Shaping a nanobody interface against GFA

A lysine stood out in this site, sharing a binder glutamate with a nearby arginine amid a surface rich in methionine, phenylalanine and cysteine. It belonged to our target, the glutathione-dependent formaldehyde-activating protein (GFA) from Alphaproteobacteria.

The target sequence: MKSPMTGGCLCGAVRYEASGQPAMQGVCHCRNCQKQAGTAFSMIVGVPEAAVTVSGTPATYIDHGESGNEVRREFCATCGSPLFSKVAAMPGMVFIKAGTLDDTSGFAPAFQVWAKSRQDWIDLGAVPAFDTNPG

The starting nanobody: QVQLVESGGALVQPGGSLRLSCAASGFTVSIYFMRWYRQAPGKEREWVAGIFFGSDVTSYEDSVKGRFTISRDDARNTVYLQMNSLKPEDTAVYYCAKLDFESAEDFYYYWGQGTQVTVSS

All complexes were modeled, so every outcome was a prediction rather than a measurement. Numbering ran sequentially along each chain, not by an antibody scheme. Each trial made substitutions in the binder, working from the baseline, the best design so far.

Trial 1, Ser103→Thr in CDR3, was predicted to strengthen binding. Serine had only grazed the target's Cys28, Cys30 and Trp114, whereas threonine settled against them, probably helped by its extra methyl group. This became the baseline.

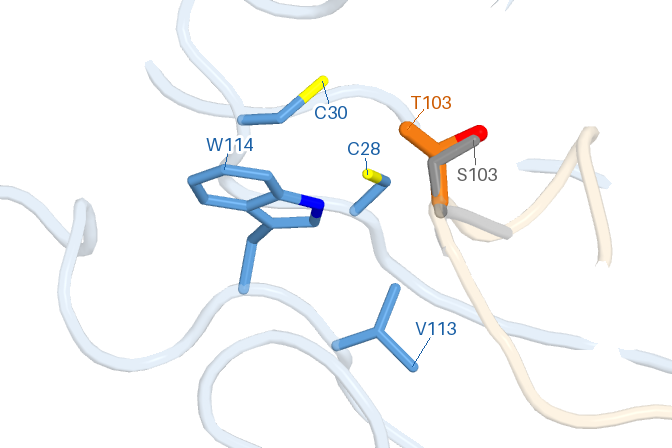
Ser103→Thr, with the old side chain gray, the new one orange, and target Cys28, Cys30, Val113 and Trp114 blue. Each close-up shows one of several predicted models, with close polar atoms joined by dashes; the text follows the consensus of the predictions, so the two can differ.

In trial 2, Ala104→Glu made binding far less likely, by the model. Alanine had rested against target Cys28 and Ile44. The variant could not be placed reliably, perhaps because this nonpolar spot suited a charge poorly.

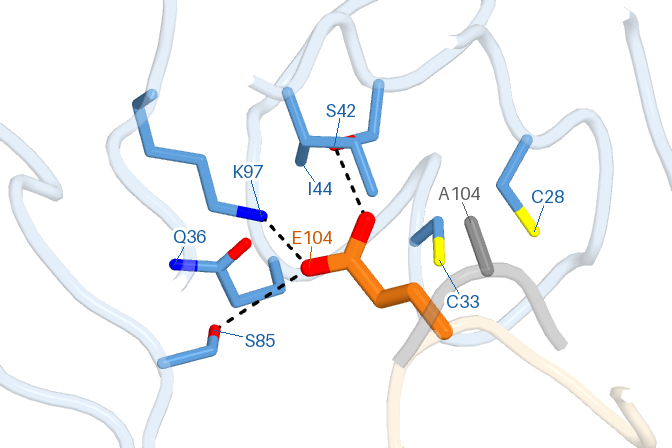
Ala104→Glu among target Cys28, Ser42, Ile44 and Lys97.

Trial 3, Val57→Ile/Glu102→Ile/Thr103→Arg/Ala104→Ile, was predicted to weaken binding. It altered a CDR2 contact with target Ala23 and the CDR3 stretch facing target Cys28, Glu66 and Trp114. No dependable complex emerged, and no single substitution could be blamed.

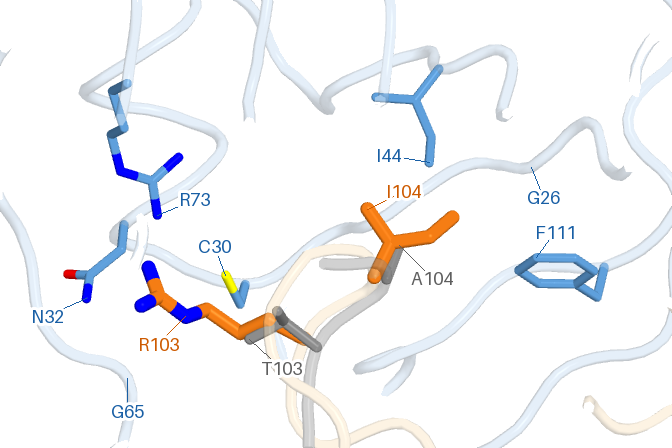
Ala104→Ile and Thr103→Arg with target Gly26, Cys30, Ile44 and Phe111.

Trial 4 made Phe53→Glu in CDR2, and predicted binding diminished sharply. The ring had leaned on target Phe111. Trading that aromatic contact for a charge was a plausible cause, although the new arrangement was uncertain.

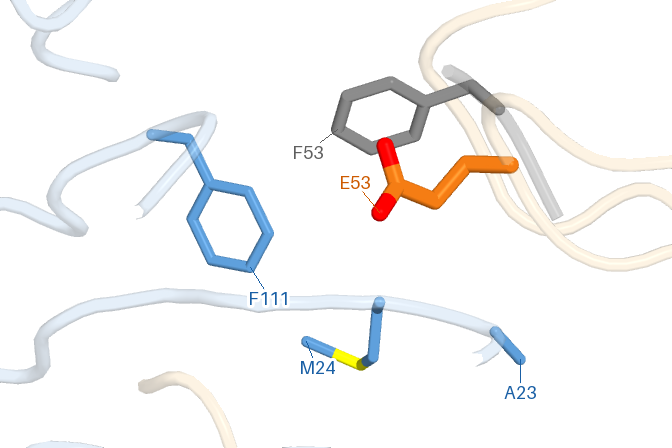
Phe53→Glu beside target Ala23, Met24 and Phe111.

Trial 5, Phe33→Val/Ser55→Thr/Thr103→Leu/Tyr108→Leu, was predicted to be very damaging. In CDR1, Phe33 had spanned target Met24, Met90 and Phe111. Valine may have been too short for that, but no trustworthy structure was available to show it.

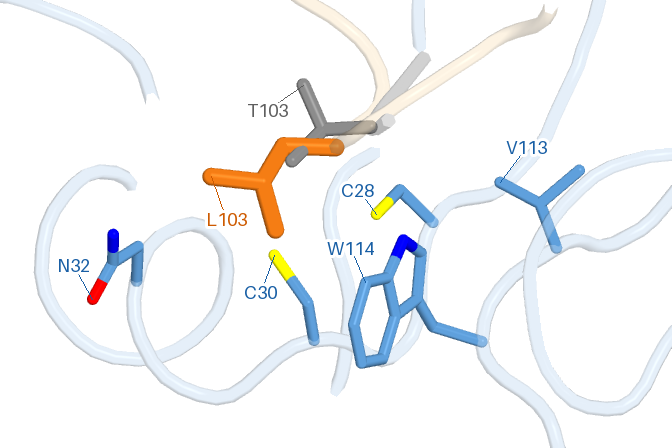
Thr103→Leu near target Cys28, Cys30 and Trp114.

With Val57→Trp/Phe101→Met/Thr103→Met/Ala104→Thr, trial 6 was much less likely to bind, by the model. Binder Phe101 had lain against target Phe111, Val113 and Phe130, and the other replaced side chains all grew. Disturbed packing was possible, but the binding geometry stayed unresolved.

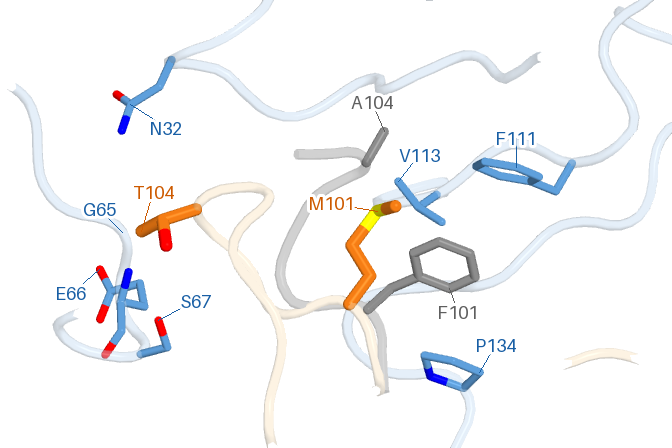
Ala104→Thr and Phe101→Met, laid onto the earlier design's pose, with target Glu66, Phe111 and Val113.

Trial 7, Glu102→Ile, was predicted to boost binding. Glutamate had sat against target Glu66, with a backbone hydrogen bond to target Trp114. Isoleucine lost that bond but touched both Glu66 and its neighbor Ser67. Relief of repulsion between like charges probably explained the gain, and the substitution was kept.

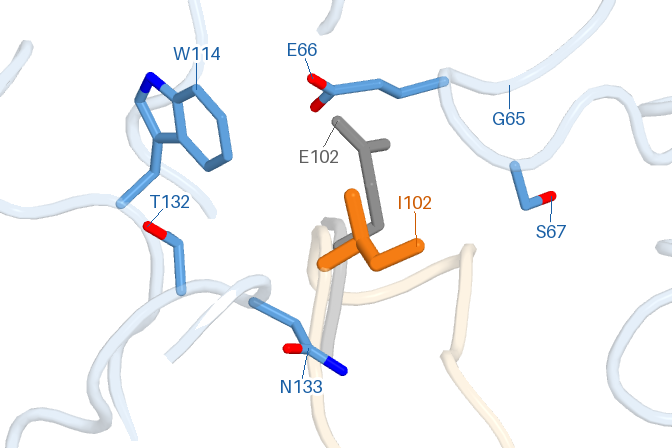
Glu102→Ile with target Glu66, Ser67 and Trp114.

Trial 8 combined Phe53→Asn/Ser55→Val/Ser59→Tyr/Tyr109→Leu, which greatly weakened predicted binding. The new Tyr59 reached target Pro48 and Met93. However, binder position 53 let go of target Phe130, and hydrogen bonds to the target backbone at Ala23, Ala89 and Asn133 disappeared. Those losses apparently outweighed the added packing.

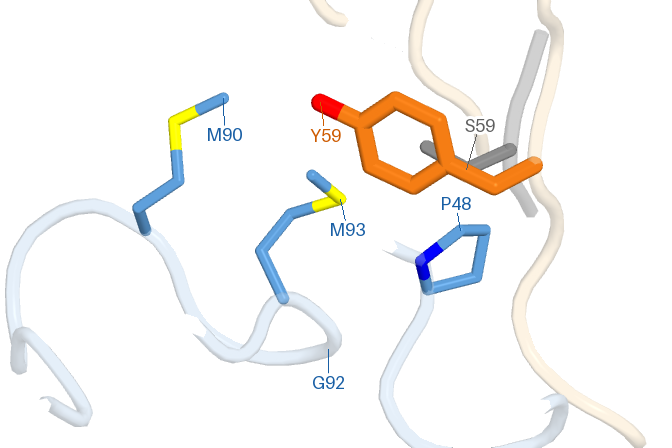
Ser59→Tyr beside target Pro48, Met90, Gly92 and Met93.

In trial 9, Phe53→His/Phe101→Tyr/Ile102→Arg/Tyr109→Val was predicted to diminish binding severely. Nonpolar side chains facing target Phe111, Phe130 and Glu66 became more polar, and the tyrosine bonded to target Ala89 was removed. Either could have mattered, as the model found no convincing fit.

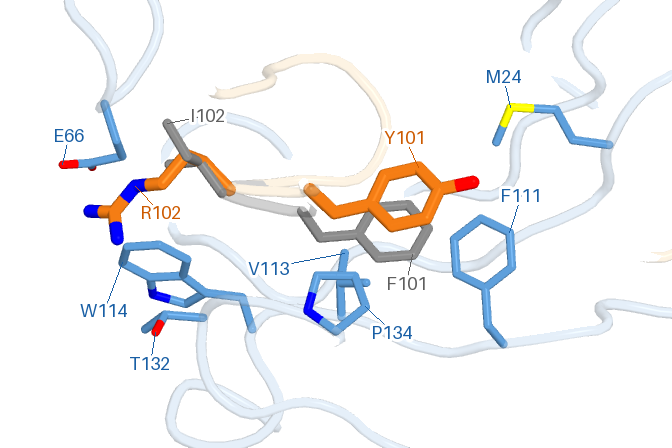
Phe101→Tyr and Ile102→Arg with target Glu66, Phe111, Val113 and Trp114.

Trial 10, Phe53→His/Asp100→Tyr/Phe101→Trp/Glu105→Asp, was predicted to be highly damaging. Binder Glu105 had formed the salt bridges with target Arg73 and Lys97 and a hydrogen bond to target Ser85. The shorter aspartate might not have reached them, though the accompanying substitutions and an uncertain structure left that unproven.

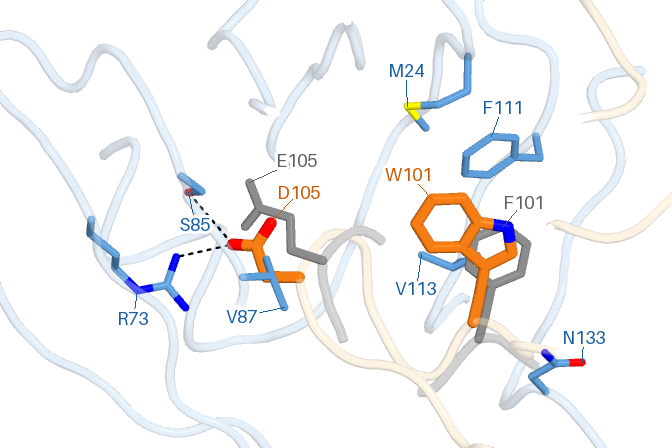
Glu105→Asp and Phe101→Trp with target Arg73, Ser85, Phe111 and Val113.

Phe101→Met on its own, in trial 11, was predicted to weaken binding. Methionine kept target Phe111 and Val113 but lost Phe130, and its backbone hydrogen bond moved from target Asn133 to Thr132. Binder Glu105 also lost its packing against target Ile44 and Phe95, suggesting a less snug loop.

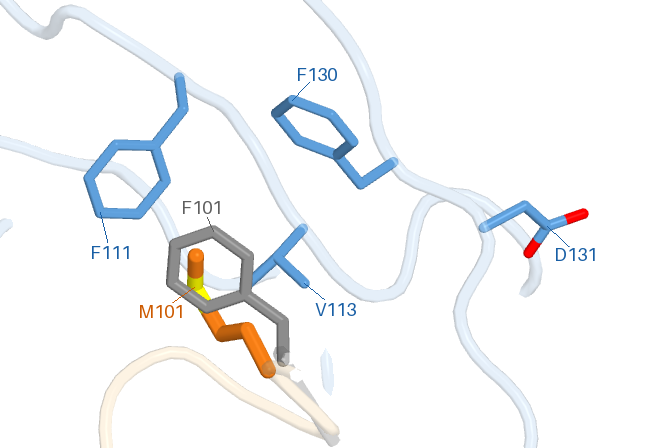
Phe101→Met near target Phe111, Val113 and Phe130.

Trial 12, Ser55→Ile/Ala104→Trp/Asp106→Ser/Tyr109→Met, left the nanobody far less likely to bind, by the model. Binder Asp106 had hydrogen-bonded to the target loop at Glu66 and Ser67. Serine may have fallen short there, or tryptophan may have overfilled the space by target Cys28 and Ile44. No reliable structure distinguished these possibilities.

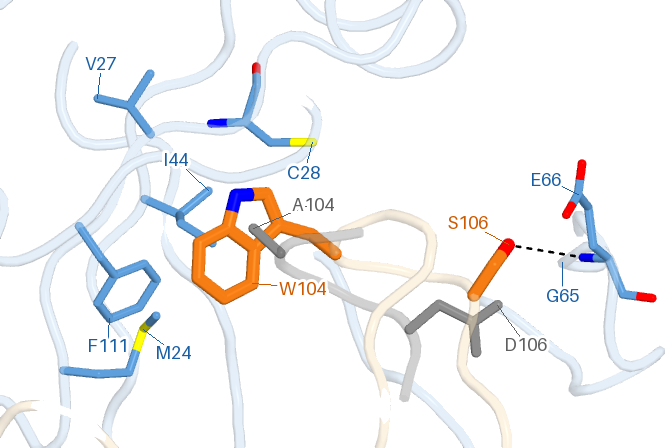
Ala104→Trp and Asp106→Ser with target Cys28, Ile44, Gly65 and Glu66.

Trial 13 introduced Gly54→Asn/Ser55→Thr/Thr103→Ser/Ala104→Val, and predicted binding weakened greatly. This undid the earlier threonine gain beside target Cys28 and Cys30. The variant had no settled placement, and the old contacts did not explain so large a loss.

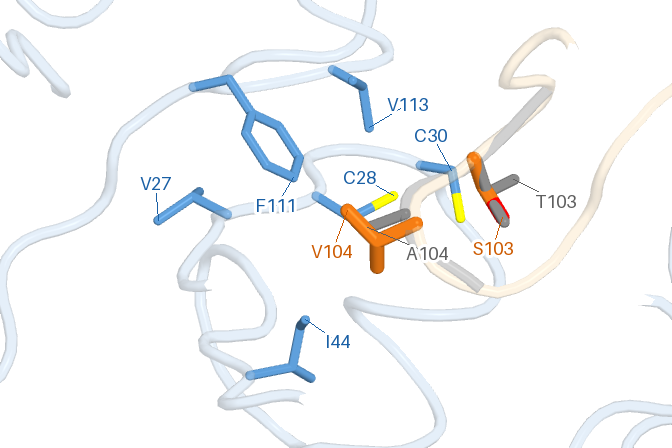
Ala104→Val and Thr103→Ser with target Cys28, Cys30 and Ile44.

In trial 14, Thr103→Asp was predicted to be very damaging. Aspartate lay against target Cys28 and Cys30 just as threonine had, while binder Phe53 lost touch with target Phe130. A negative charge held against those cysteines may have been costly.

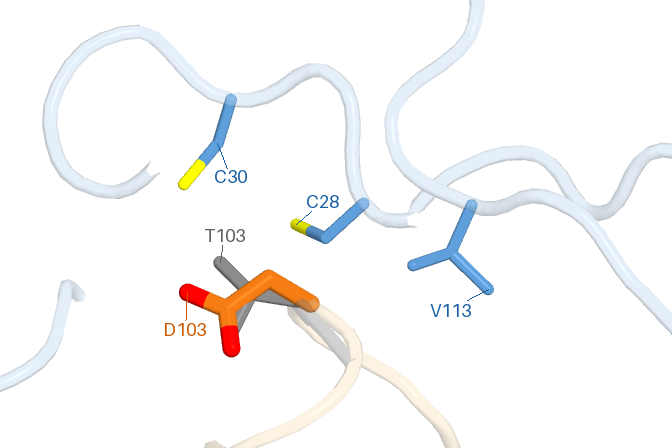
Thr103→Asp beside target Cys28, Cys30 and Val113.

Trial 15, Phe52→Tyr/Val57→Ile/Leu99→Ala/Phe101→Met, was predicted to be advantageous. Ile57 added target Pro48 to its contact with Ala23, and Met101 nestled among target Met24, Phe95, Phe111 and Val113. Tyr52 gave up target Met24 and Met90, while Ala99 stayed peripheral. Since methionine alone had been unfavorable, its companions may have made room for it or offset its cost. The whole set entered the baseline.

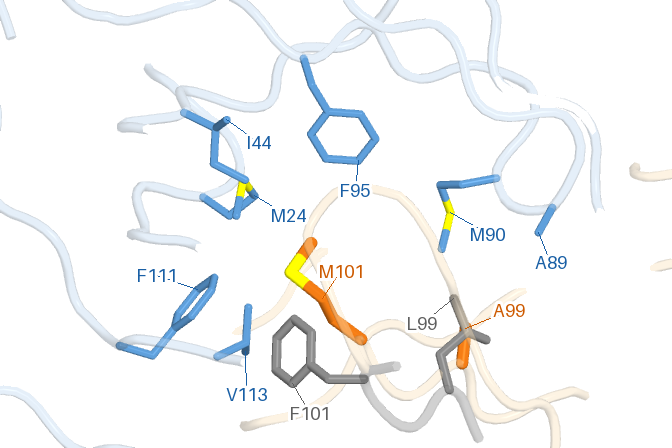
Phe101→Met and Leu99→Ala with target Met24, Met90, Phe95 and Phe111.

For trial 16, Asp100→Asn/Met101→Trp/Thr103→Met/Tyr109→Trp, the model predicted much weaker binding. Larger side chains replaced those fitted against target Phe95, Cys28 and Ala89. Crowding was a reasonable guess, with no credible complex to confirm it.

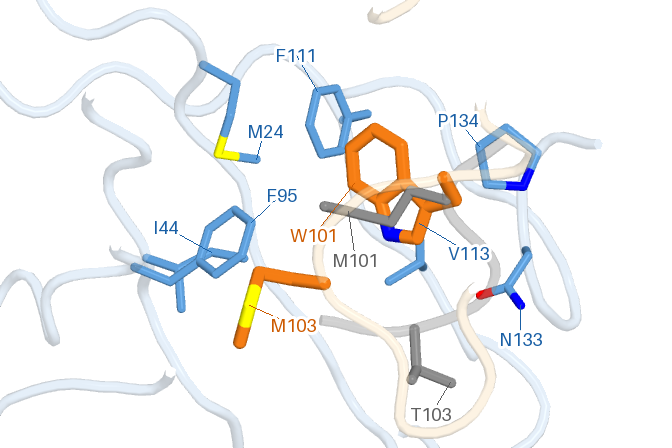
Met101→Trp and Thr103→Met with target Met24, Phe95, Phe111 and Val113.

Trial 17, Phe53→Ala/Gly54→Asn/Thr103→Asp/Ala104→Ile, was predicted to strengthen binding. Where alanine had met only target Cys28 and Ile44, Ile104 also reached Met24, Gly26, Val27 and Phe111. It thus took over surface previously covered by binder Phe53, whose shrinkage may have allowed a fit unavailable in trial 3. Asp103 rested on target Trp114 and no longer on the cysteines, perhaps explaining why its charge was now accommodated. Asn54 made no lasting contact. All were carried forward, with none isolated as the cause.

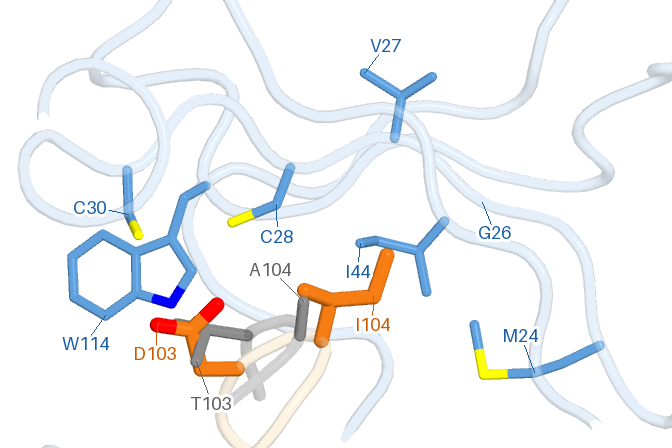
Ala104→Ile and Thr103→Asp with target Met24, Val27, Cys28, Ile44 and Trp114.

In trial 18, Tyr32→His/Asp106→Tyr/Tyr108→His/Tyr109→Ala made binding far less likely, by the model. Binder Asp106 had been hydrogen-bonded to target Glu66 and Ser67, and binder Tyr109 to target Ala89. Removing both side chains may have been why no clear binding arrangement remained.

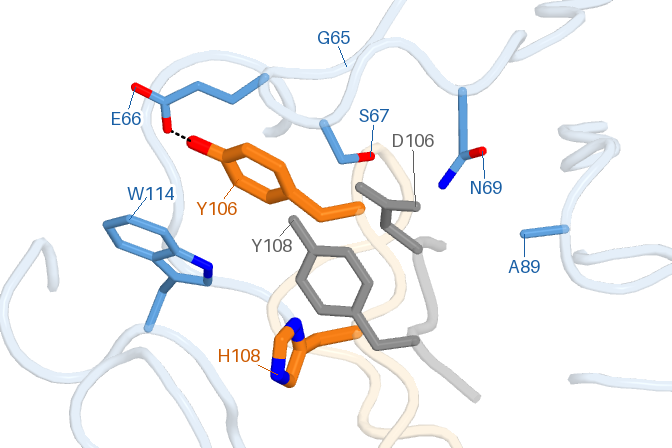
Asp106→Tyr and Tyr108→His near target Gly65, Glu66, Ser67 and Asn69.

The best design overall came from trial 17, and it was predicted to be far more likely to bind than the starting nanobody.

Its sequence: QVQLVESGGALVQPGGSLRLSCAASGFTVSIYFMRWYRQAPGKEREWVAGIYANSDITSYEDSVKGRFTISRDDARNTVYLQMNSLKPEDTAVYYCAKADMIDIEDFYYYWGQGTQVTVSS

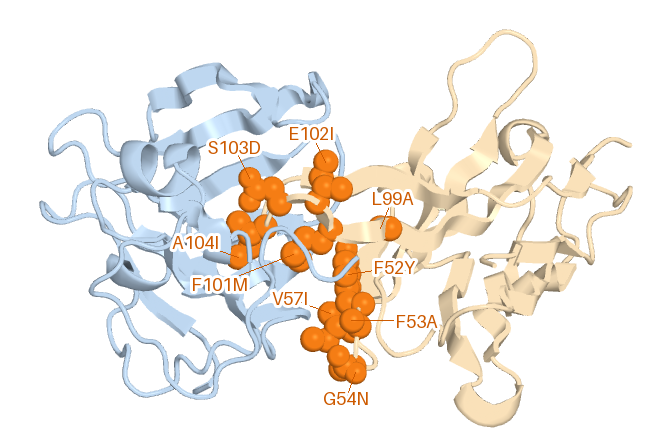
The whole final complex, with the target pale blue, the binder pale orange and side chains that differ from the start as orange spheres.

So what did this target want? The predictions favored an interface carried by CDR3, with Glu105 paired to target Arg73 and Lys97, Asp106 bonded to the target loop around Ser67, and Tyr109 bonded to the backbone of target Ala89. These anchors were only ever changed in groups, but every such group fared badly. Around them, the model favored nonpolar packing: binder Phe33 and Phe107 on the target's methionines, Tyr52 and Ile57 near target Ala23, and isoleucine in place of an acid at 102.

Other preferences depended on the neighbors. Binder position 104 suited alanine, or isoleucine in a design with a small residue at 53. Position 101 suited phenylalanine, or methionine with accompanying substitutions. Position 103 suited threonine against the target's cysteines, and accepted aspartate only when it lay clear of them. The predictions argued against glutamate at 53 or 104, against stripping the polar anchors and, more tentatively, against tryptophan at 101 or 104.